Biochemist: The target is UPF0102 protein A2Y82_05275, from the Parcubacteria group, and its surface poses a mixed problem. One helix, D73 to E88, sets oily Y80, I81 and L84 among charged residues. Beside it runs a strand, K111 to K119, rich in lysine and arginine. A binder has to satisfy both grease and charge. What are we starting from?

Target sequence: MVLSNYKKQVGSFGQNLAGQFLQKRNYKIIRENFAVKEGEIDIICEKDDQLIFVEVKTRLSENFGLPEEAVNDAKKEKIYIAALKYLEQEQINHDNFRFDCLAVLIDKVQKKATIRHYKNIINDYI

Starting design: QVKRKPKFSKEQRKEAKRLWKEIRRLQREYRRKEKRSGGKVSKAAERKFYKDLRKVLRELIKVTRDYVTEIEEERIRLV

This is the structural model for those sequences.
């Protein structure tokens, strides 16, 4: 219970930082925490007429290491399914969209965060 | 600045588009079944839909696996 709530607080904080990062870069945030039975998307945003489905990965680190875990294949499937549901619900019929990851590494001791934006995460190089 | 980024080859982009079209086709077929059944698609039909969908998604992931695109980074102080 307490550990579970702590994880949610860290995730929510990281997502807030990711949202601010995107807004500074002129991304228009459309939706947050879009969830369906088959999966979920942390942030849906738009820039330059392209729809962007974003996963936010938040990690705690005391040494400012970068998150090294890639989004695994099973999680990519869930993101794709959720995106397809969103496109259907909003009656979006074009294919001008992409999937991004924002990795947020939080160092609570030094009170610093590193945000790294991986664009087009369909590949394994995140 | 960004890491060196290979771009999708013409063939990879064509294949990815074909796979996305196939995904959309599967969605349309499932939606039609749902409509014909008054919103009550069988568990077997639902299971088959997600099985087929997952197969196409796995191929899409393989086609795009080696691409690294733009990476941006920011370090901020937390207050």
């Amino acid at each position: 219970m307490v550990l579970s709530n702590y994880k949610k607080q860290v995730g929510s904080f990281g997502q807030n930082l990711a949202g601010q990062f995107l807004q500074k870069r002129n991304y228009k945030i459309i939706r947050e925490n879009f969830a369906v039975k088959e999966g979920e998307i942390d942030i849906i945003c738009e820039k330059d007429d392209q729809l962007i489905f974003v996963e936010v990965k938040t990690r705690l680190s005391e040494n400012f290491g970068l998150p090294e875990e890639a989004v695994n294949d099973a999680k990519k499937e869930k993101i794709y399914i959720a995106a397809l549901k969103y496109l259907e619900q909003e009656q979006i019929n074009h294919d001008n969209f992409r999937f991004d990851c924002l990795a947020v590494l939080i160092d609570k001791v030094q009170k610093k965060a590193t945000i790294r934006h991986y664009k087009n995460i369909i590949n394994d190089y995140i | 600045q960004v890491k060196r980024k290979p771009k999708f080859s013409k063939e990879q982009r064509k294949e990815a588009k074909r796979l996305w079209k196939e995904i959309r086709r599967l969605q349309r077929e499932y939606r039609r079944k749902e409509k014909r059944s008054g919103g009550k698609v069988s568990k077997a039909a639902e299971r088959k839909f997600y099985k087929d969908l997952r197969k196409v998604l796995r191929e899409l992931i393989k086609v795009t696996r080696d691409y690294v695109t733009e990476i941006e980074e920011e370090r901020i102080r937390l207050v």

Structural biologist: A minibinder with two helices and a strand. Its helices lie against the target's helix, and its strand pairs with the target's basic strand. Both the structures and the effects we discuss are computed, not measured: likely, but unverified.

Biochemist: Start with R24->M in the binder's helix 1. Does it affect how the binder binds?

Structural biologist: It doesn't appear to; predicted binding stays about the same, so R24 remains. The R24 side chain hydrogen-bonds to the backbone of the target's I92, while M24 only grazes L84. Elsewhere Y50 gains a hydrogen bond to K85 and R54 loses its salt bridge with E77. These gains and losses may roughly cancel.

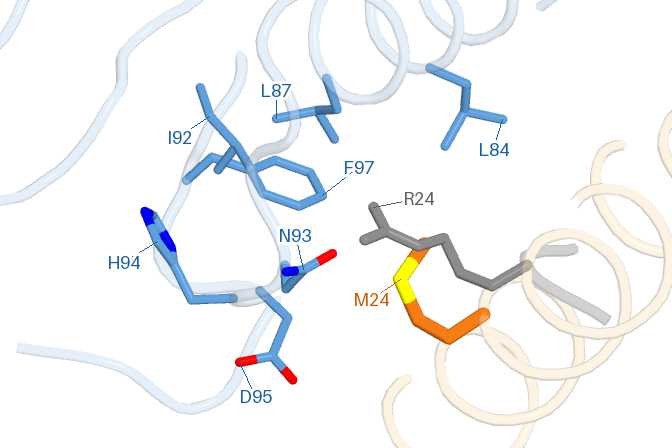
Close-up of R24->M near the target's L84, I92, D95 and F97, with the old side chain in gray, the new one in orange and the target's residues in blue. Dashes in these pictures mark polar contacts in a single prediction; only those that persist from model to model count as bonds in the text.

Biochemist: Next, a triple mutant: F8->K in a loop, R65->F in helix 2 and E74->P in the strand. Keep it or drop it?

Structural biologist: Drop it; binding is predicted to suffer. F8 has no steady contact here, and R65 only brushes the target's N123 and D124. E74 does more: it touches F21, forms salt bridges with K24 and R25, and pairs backbone to backbone with I115. Proline has neither the charge nor the backbone NH of glutamate, so it is a plausible culprit, but the three swaps aren't separated. The model also gives no reliable placement for the new residues.

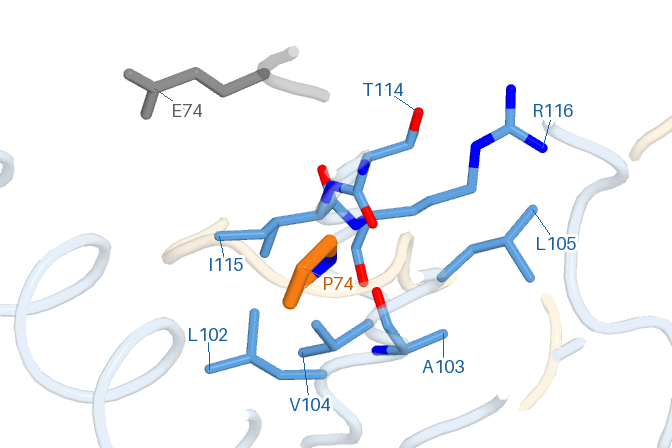
Close-up of E74->P, laid onto the earlier design's pose, near the target's T114, I115 and R116.

Biochemist: Then R65->K alone, in helix 2. Does that make a weaker binder?

Structural biologist: Yes, a weaker one by prediction, so R65 stays. The contacts don't explain it: arginine makes only slight contact with N123 and D124, lysine keeps the positive charge, and the mutant's pose is too uncertain to compare.

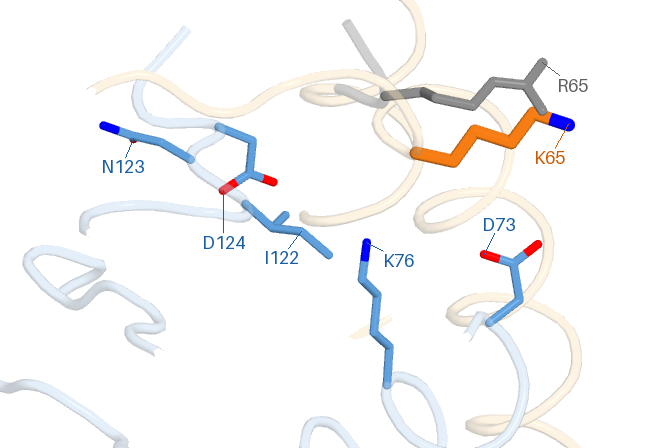
Close-up of R65->K near the target's D73, K76, N123 and D124.

Biochemist: Characterise W20->Y, in helix 1.

Structural biologist: Unfavourable: predicted binding suffers, and W20 stays. W20 lies against the target's Y80, L84, F97 and F99. Tyrosine is also aromatic but smaller, so it may cover less of that patch, though its modelled position isn't dependable enough to check.

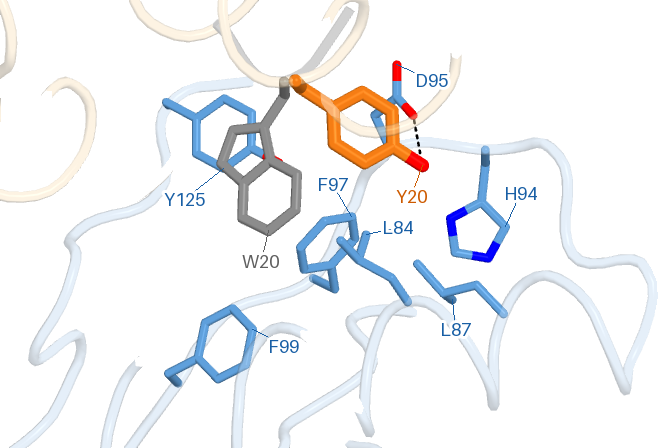
Close-up of W20->Y near the target's L84, D95, F97 and F99.

Biochemist: And L57->G, in helix 2? Does it affect binding?

Structural biologist: It seems to: binding is predicted to weaken, and L57 stays. Leucine covers the target's Y80 and I81. Glycine has no side chain to do so, which probably accounts for at least part of the loss, although the mutant has no trustworthy pose.

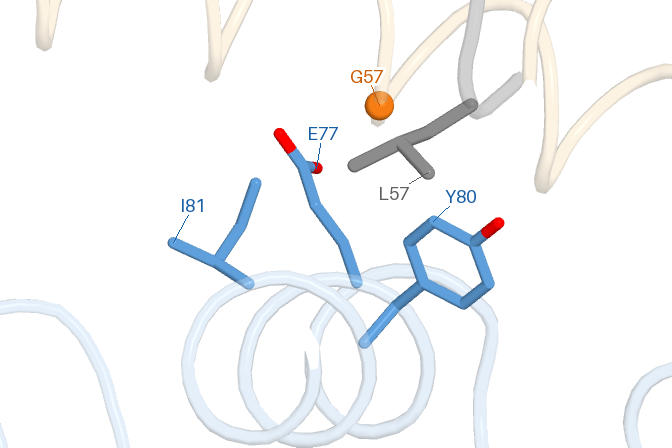
Close-up of L57->G near the target's E77, Y80 and I81.

Biochemist: Back to position 20, with W20->K. Keep or drop?

Structural biologist: Keep it; binding is predicted to improve by a large margin, and K20 becomes part of the best design so far. Tryptophan's contacts with Y80, L84, F97 and F99 go, and K20 forms a salt bridge with the target's D124. I23 also gains contact with Y80. There are costs: Q27 loses a hydrogen bond to the backbone of L84, T69 loses one to the backbone of K119, and I61 leaves Y80. The new pairing of opposite charges may outweigh them.

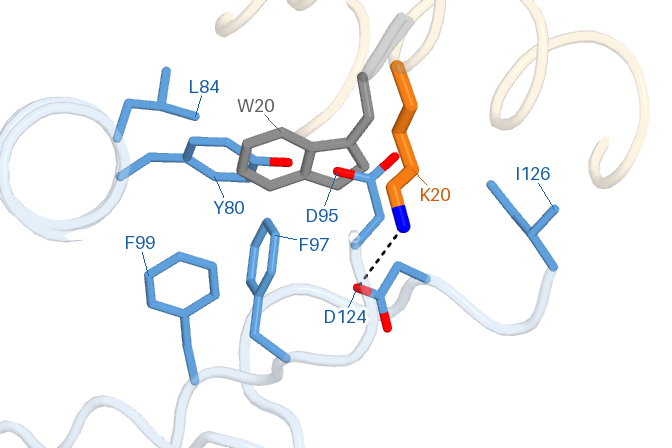
Close-up of W20->K near the target's Y80, L84, F97 and D124.

Biochemist: Now another triple: I23->R in helix 1, I76->P in the strand and L78->A in the loop after it. Is this a weaker binder?

Structural biologist: Yes, much weaker by prediction, and all three swaps are dropped. I23 sits on the target's Y80 and L84. I76 touches I115 and pairs through its backbone with A113. L78 reaches F13, L17 and K111 to A113, with a backbone pairing to K111. Together the swaps put charge, a proline and a much smaller side chain in those places, but nothing shows which does the damage, and the new residues have no reliable pose.

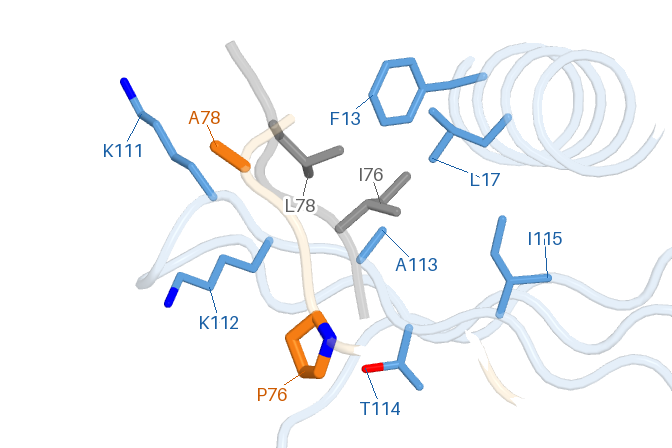
Close-up of L78->A and I76->P near the target's F13, L17, K111, A113 and I115.

Biochemist: Characterise E73->H, in the strand.

Structural biologist: Unfavourable, and strongly so in the predictions; E73 stays. E73 touches the target's T114 and R116 and forms a salt bridge with R116. H73 touches only R116, and neighbouring I71 loses its own contact there. Losing contact and charge pairing together may be what hurts.

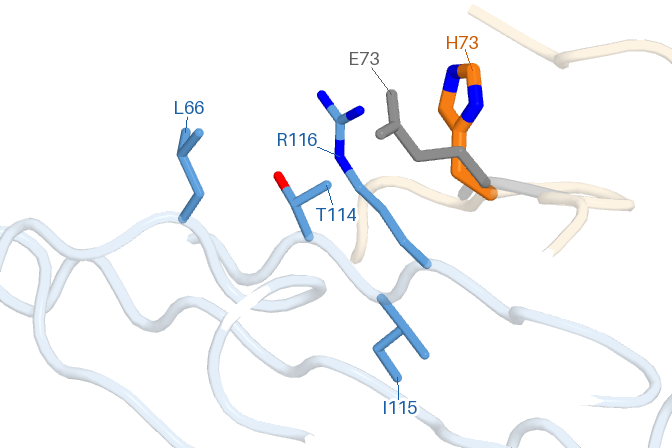
Close-up of E73->H near the target's T114, I115 and R116.

Biochemist: Same position, E73->L. Does that change binding?

Structural biologist: It doesn't appear to; predicted binding is about equal, and E73 stays. L73 also gives up the salt bridge, and I71 again loses R116, yet leucine still covers both T114 and R116. That suggests the salt bridge alone isn't decisive here.

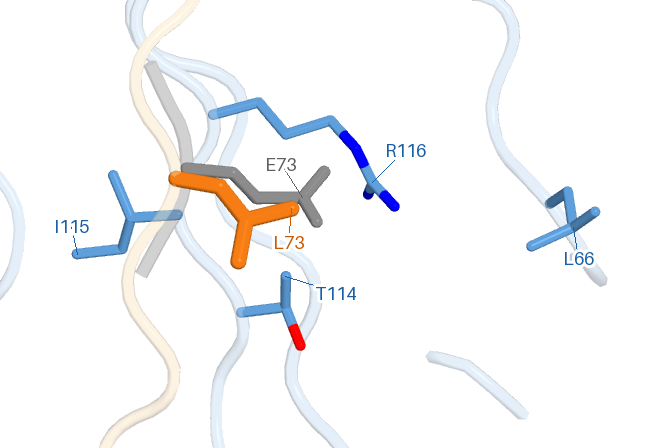
Close-up of E73->L near the target's T114, I115 and R116.

Biochemist: F8->M, in the loop before helix 1. Keep or drop?

Structural biologist: Drop it; binding is predicted to suffer badly. In the best design so far, F8 rests on the target's N123 and Y125. Methionine is oily but has no aromatic ring, which may matter beside Y125. Without a dependable pose for M8, that is only a guess.

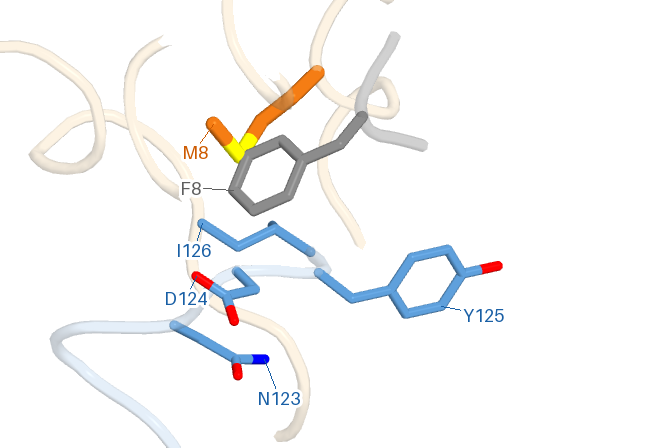
Close-up of F8->M near the target's N123, D124 and Y125.

Biochemist: A triple again: R4->K in the first loop, L57->I in helix 2 and R75->E in the strand. A weaker binder?

Structural biologist: Not weaker; stronger, by prediction, so all three are carried forward. Position 4 has no steady contact before or after. I57 keeps leucine's contacts with E77, Y80 and I81. The clearest change is at 75, where arginine only skims A113 and T114 but glutamate forms a salt bridge with K112. An acid suits this basic strand, so R75->E may contribute most, though the swaps weren't tried singly.

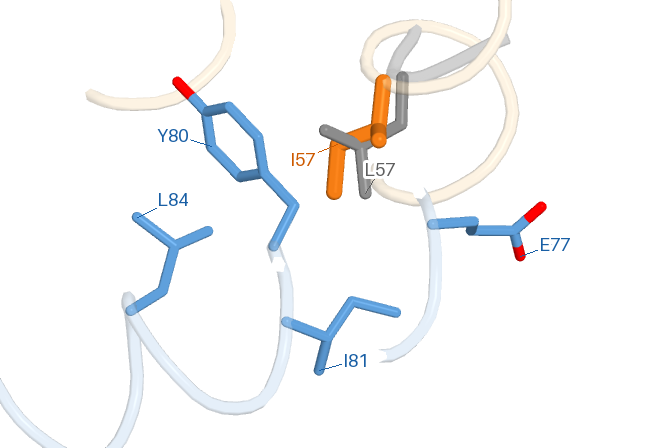
Close-up of L57->I near the target's E77, Y80, I81 and L84.

Biochemist: Characterise K17->R, in helix 1.

Structural biologist: Neutral: predicted binding is essentially unaltered, and K17 stays. K17 has no steady contact, whereas R17 reaches the target's I126, and R24 picks up contact with D95. Both residues carry a positive charge, and the added contact seems to count for little.

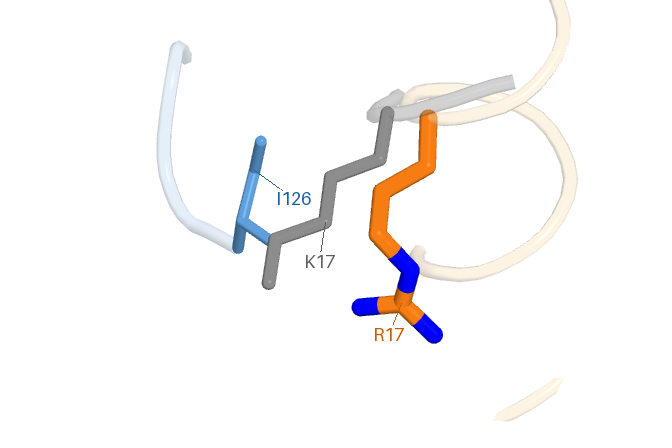
Close-up of K17->R near the target's I126.

Biochemist: Y50->F, in helix 2, removes just a hydroxyl. Does it affect binding?

Structural biologist: It seems to: binding is predicted to weaken greatly, and Y50 stays. Y50 touches the target's E38 and hydrogen-bonds to K85; F50 only skims K85. K20 also loses D124, salt bridge included, and I57 loses E77, while T64 gains I122. Phenylalanine has no polar group to offer this charged spot, a likely part of the cause.

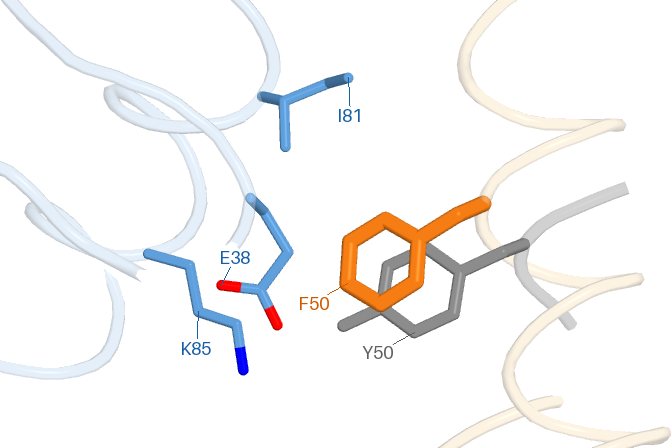
Close-up of Y50->F near the target's E38, I81 and K85.

Biochemist: Then Y50->K with E74->D in the strand and L78->I in the loop after it. Keep or drop?

Structural biologist: Either way; predicted binding doesn't shift, so the earlier residues stay. K50 makes only light contact with E38. D74 keeps the backbone pairing with I115 and the salt bridge with R25, but loses the one with K24. I78 gives up L17 and keeps L78's other contacts. Meanwhile K20 gains a hydrogen bond to the backbone of F97, and R24 one to that of I92. Gains may be hiding losses, so no single swap is shown to be harmless.

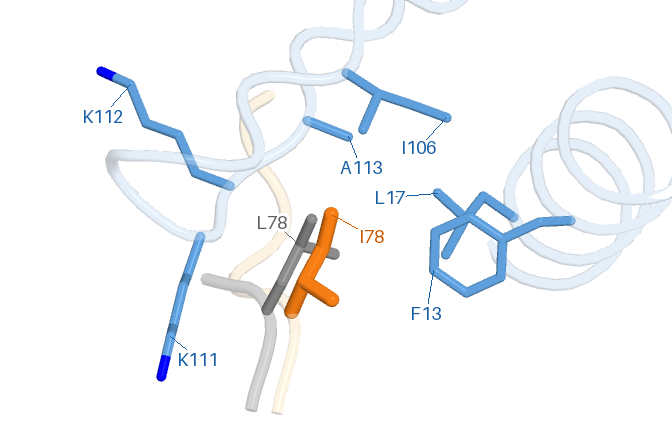
Close-up of L78->I near the target's F13, L17, K111 and A113.

Biochemist: Position 24 again, with R24->K. Is it a weaker binder?

Structural biologist: Yes, far weaker by prediction, and R24 stays. R24 lightly touches L87, N93, H94, D95 and F97; K24 manages only D95. I23 loses Y80, and Y50 loses both E38 and K85, while E72 gains R25. Lysine keeps the charge but little of the contact, which may be the problem.

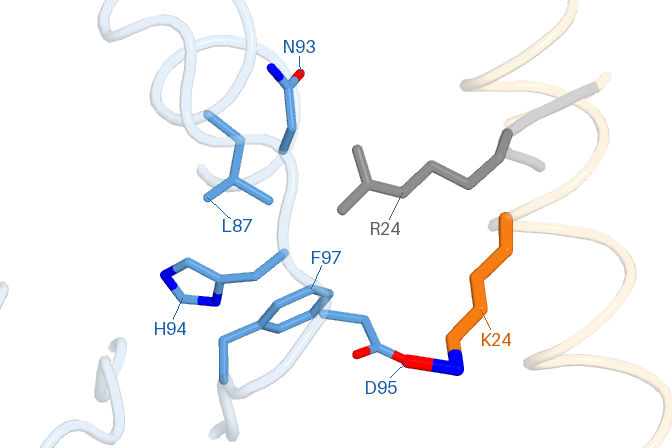
Close-up of R24->K near the target's L87, N93, D95 and F97.

Biochemist: And R24->M, now with K20, K4, I57 and E75 in place? Characterise it.

Structural biologist: Favourable: binding is predicted to improve, and M24 is carried forward. Here M24 settles against D95 and F97. K20 gains contact with F97 and a hydrogen bond to its backbone, and Q27 gains one to the backbone of L84. The same swap made no difference in the starting design, so its value seems to depend on its surroundings. An oily side chain beside F97 is a reasonable partial explanation.

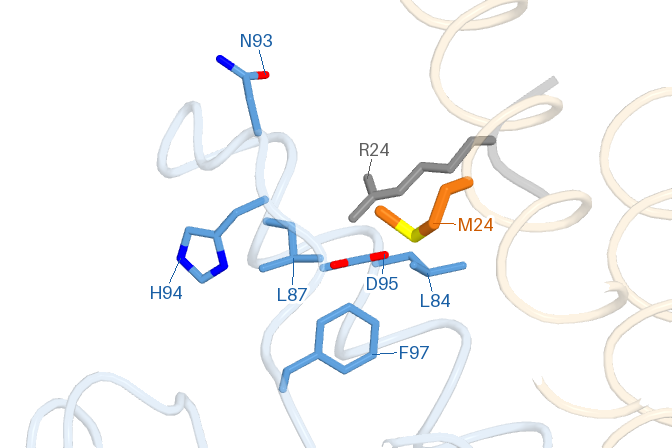
Close-up of R24->M near the target's L84, D95 and F97.

Biochemist: So which design is the overall best?

Structural biologist: This one, carrying R4->K, W20->K, R24->M, L57->I and R75->E. It is predicted to bind far better than the starting design.

Final design: QVKKKPKFSKEQRKEAKRLKKEIMRLQREYRRKEKRSGGKVSKAAERKFYKDLRKVIRELIKVTRDYVTEIEEEEIRLV

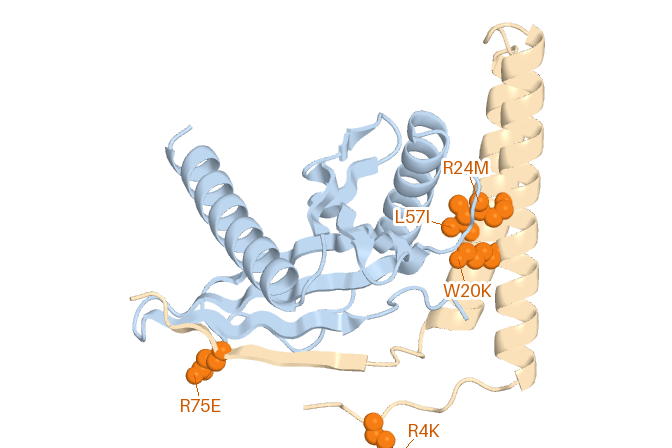
The whole final complex, with the target in pale blue, the binder in pale orange and the side chains that differ from the start as orange spheres.

Biochemist: What does this target want from a binder, then?

Structural biologist: On helix 1, the predictions favor lysine at 20, near D124 and the backbone of F97, over tryptophan or tyrosine. With that lysine present, they favor methionine at 24 over arginine, and lysine there looks poor.

On helix 2, they favor an oily residue at 57 against Y80 and I81, and not glycine; isoleucine arrived with other swaps, so its edge over leucine is unproven. Keep Y50 rather than phenylalanine, and R65 rather than lysine, even though the contacts don't explain the latter. In the loop before helix 1, keep F8 rather than methionine.

Along the strand, acids suit the target's lysines and arginines. E70, E72, E73 and E74 all form salt bridges there, as does E75, though its benefit was never isolated. At 73, leucine is tolerated but histidine is not. Be wary of proline at 74 or 76, and of disturbing I23 or L78 too drastically: those warnings come from combined swaps, so hold them more loosely.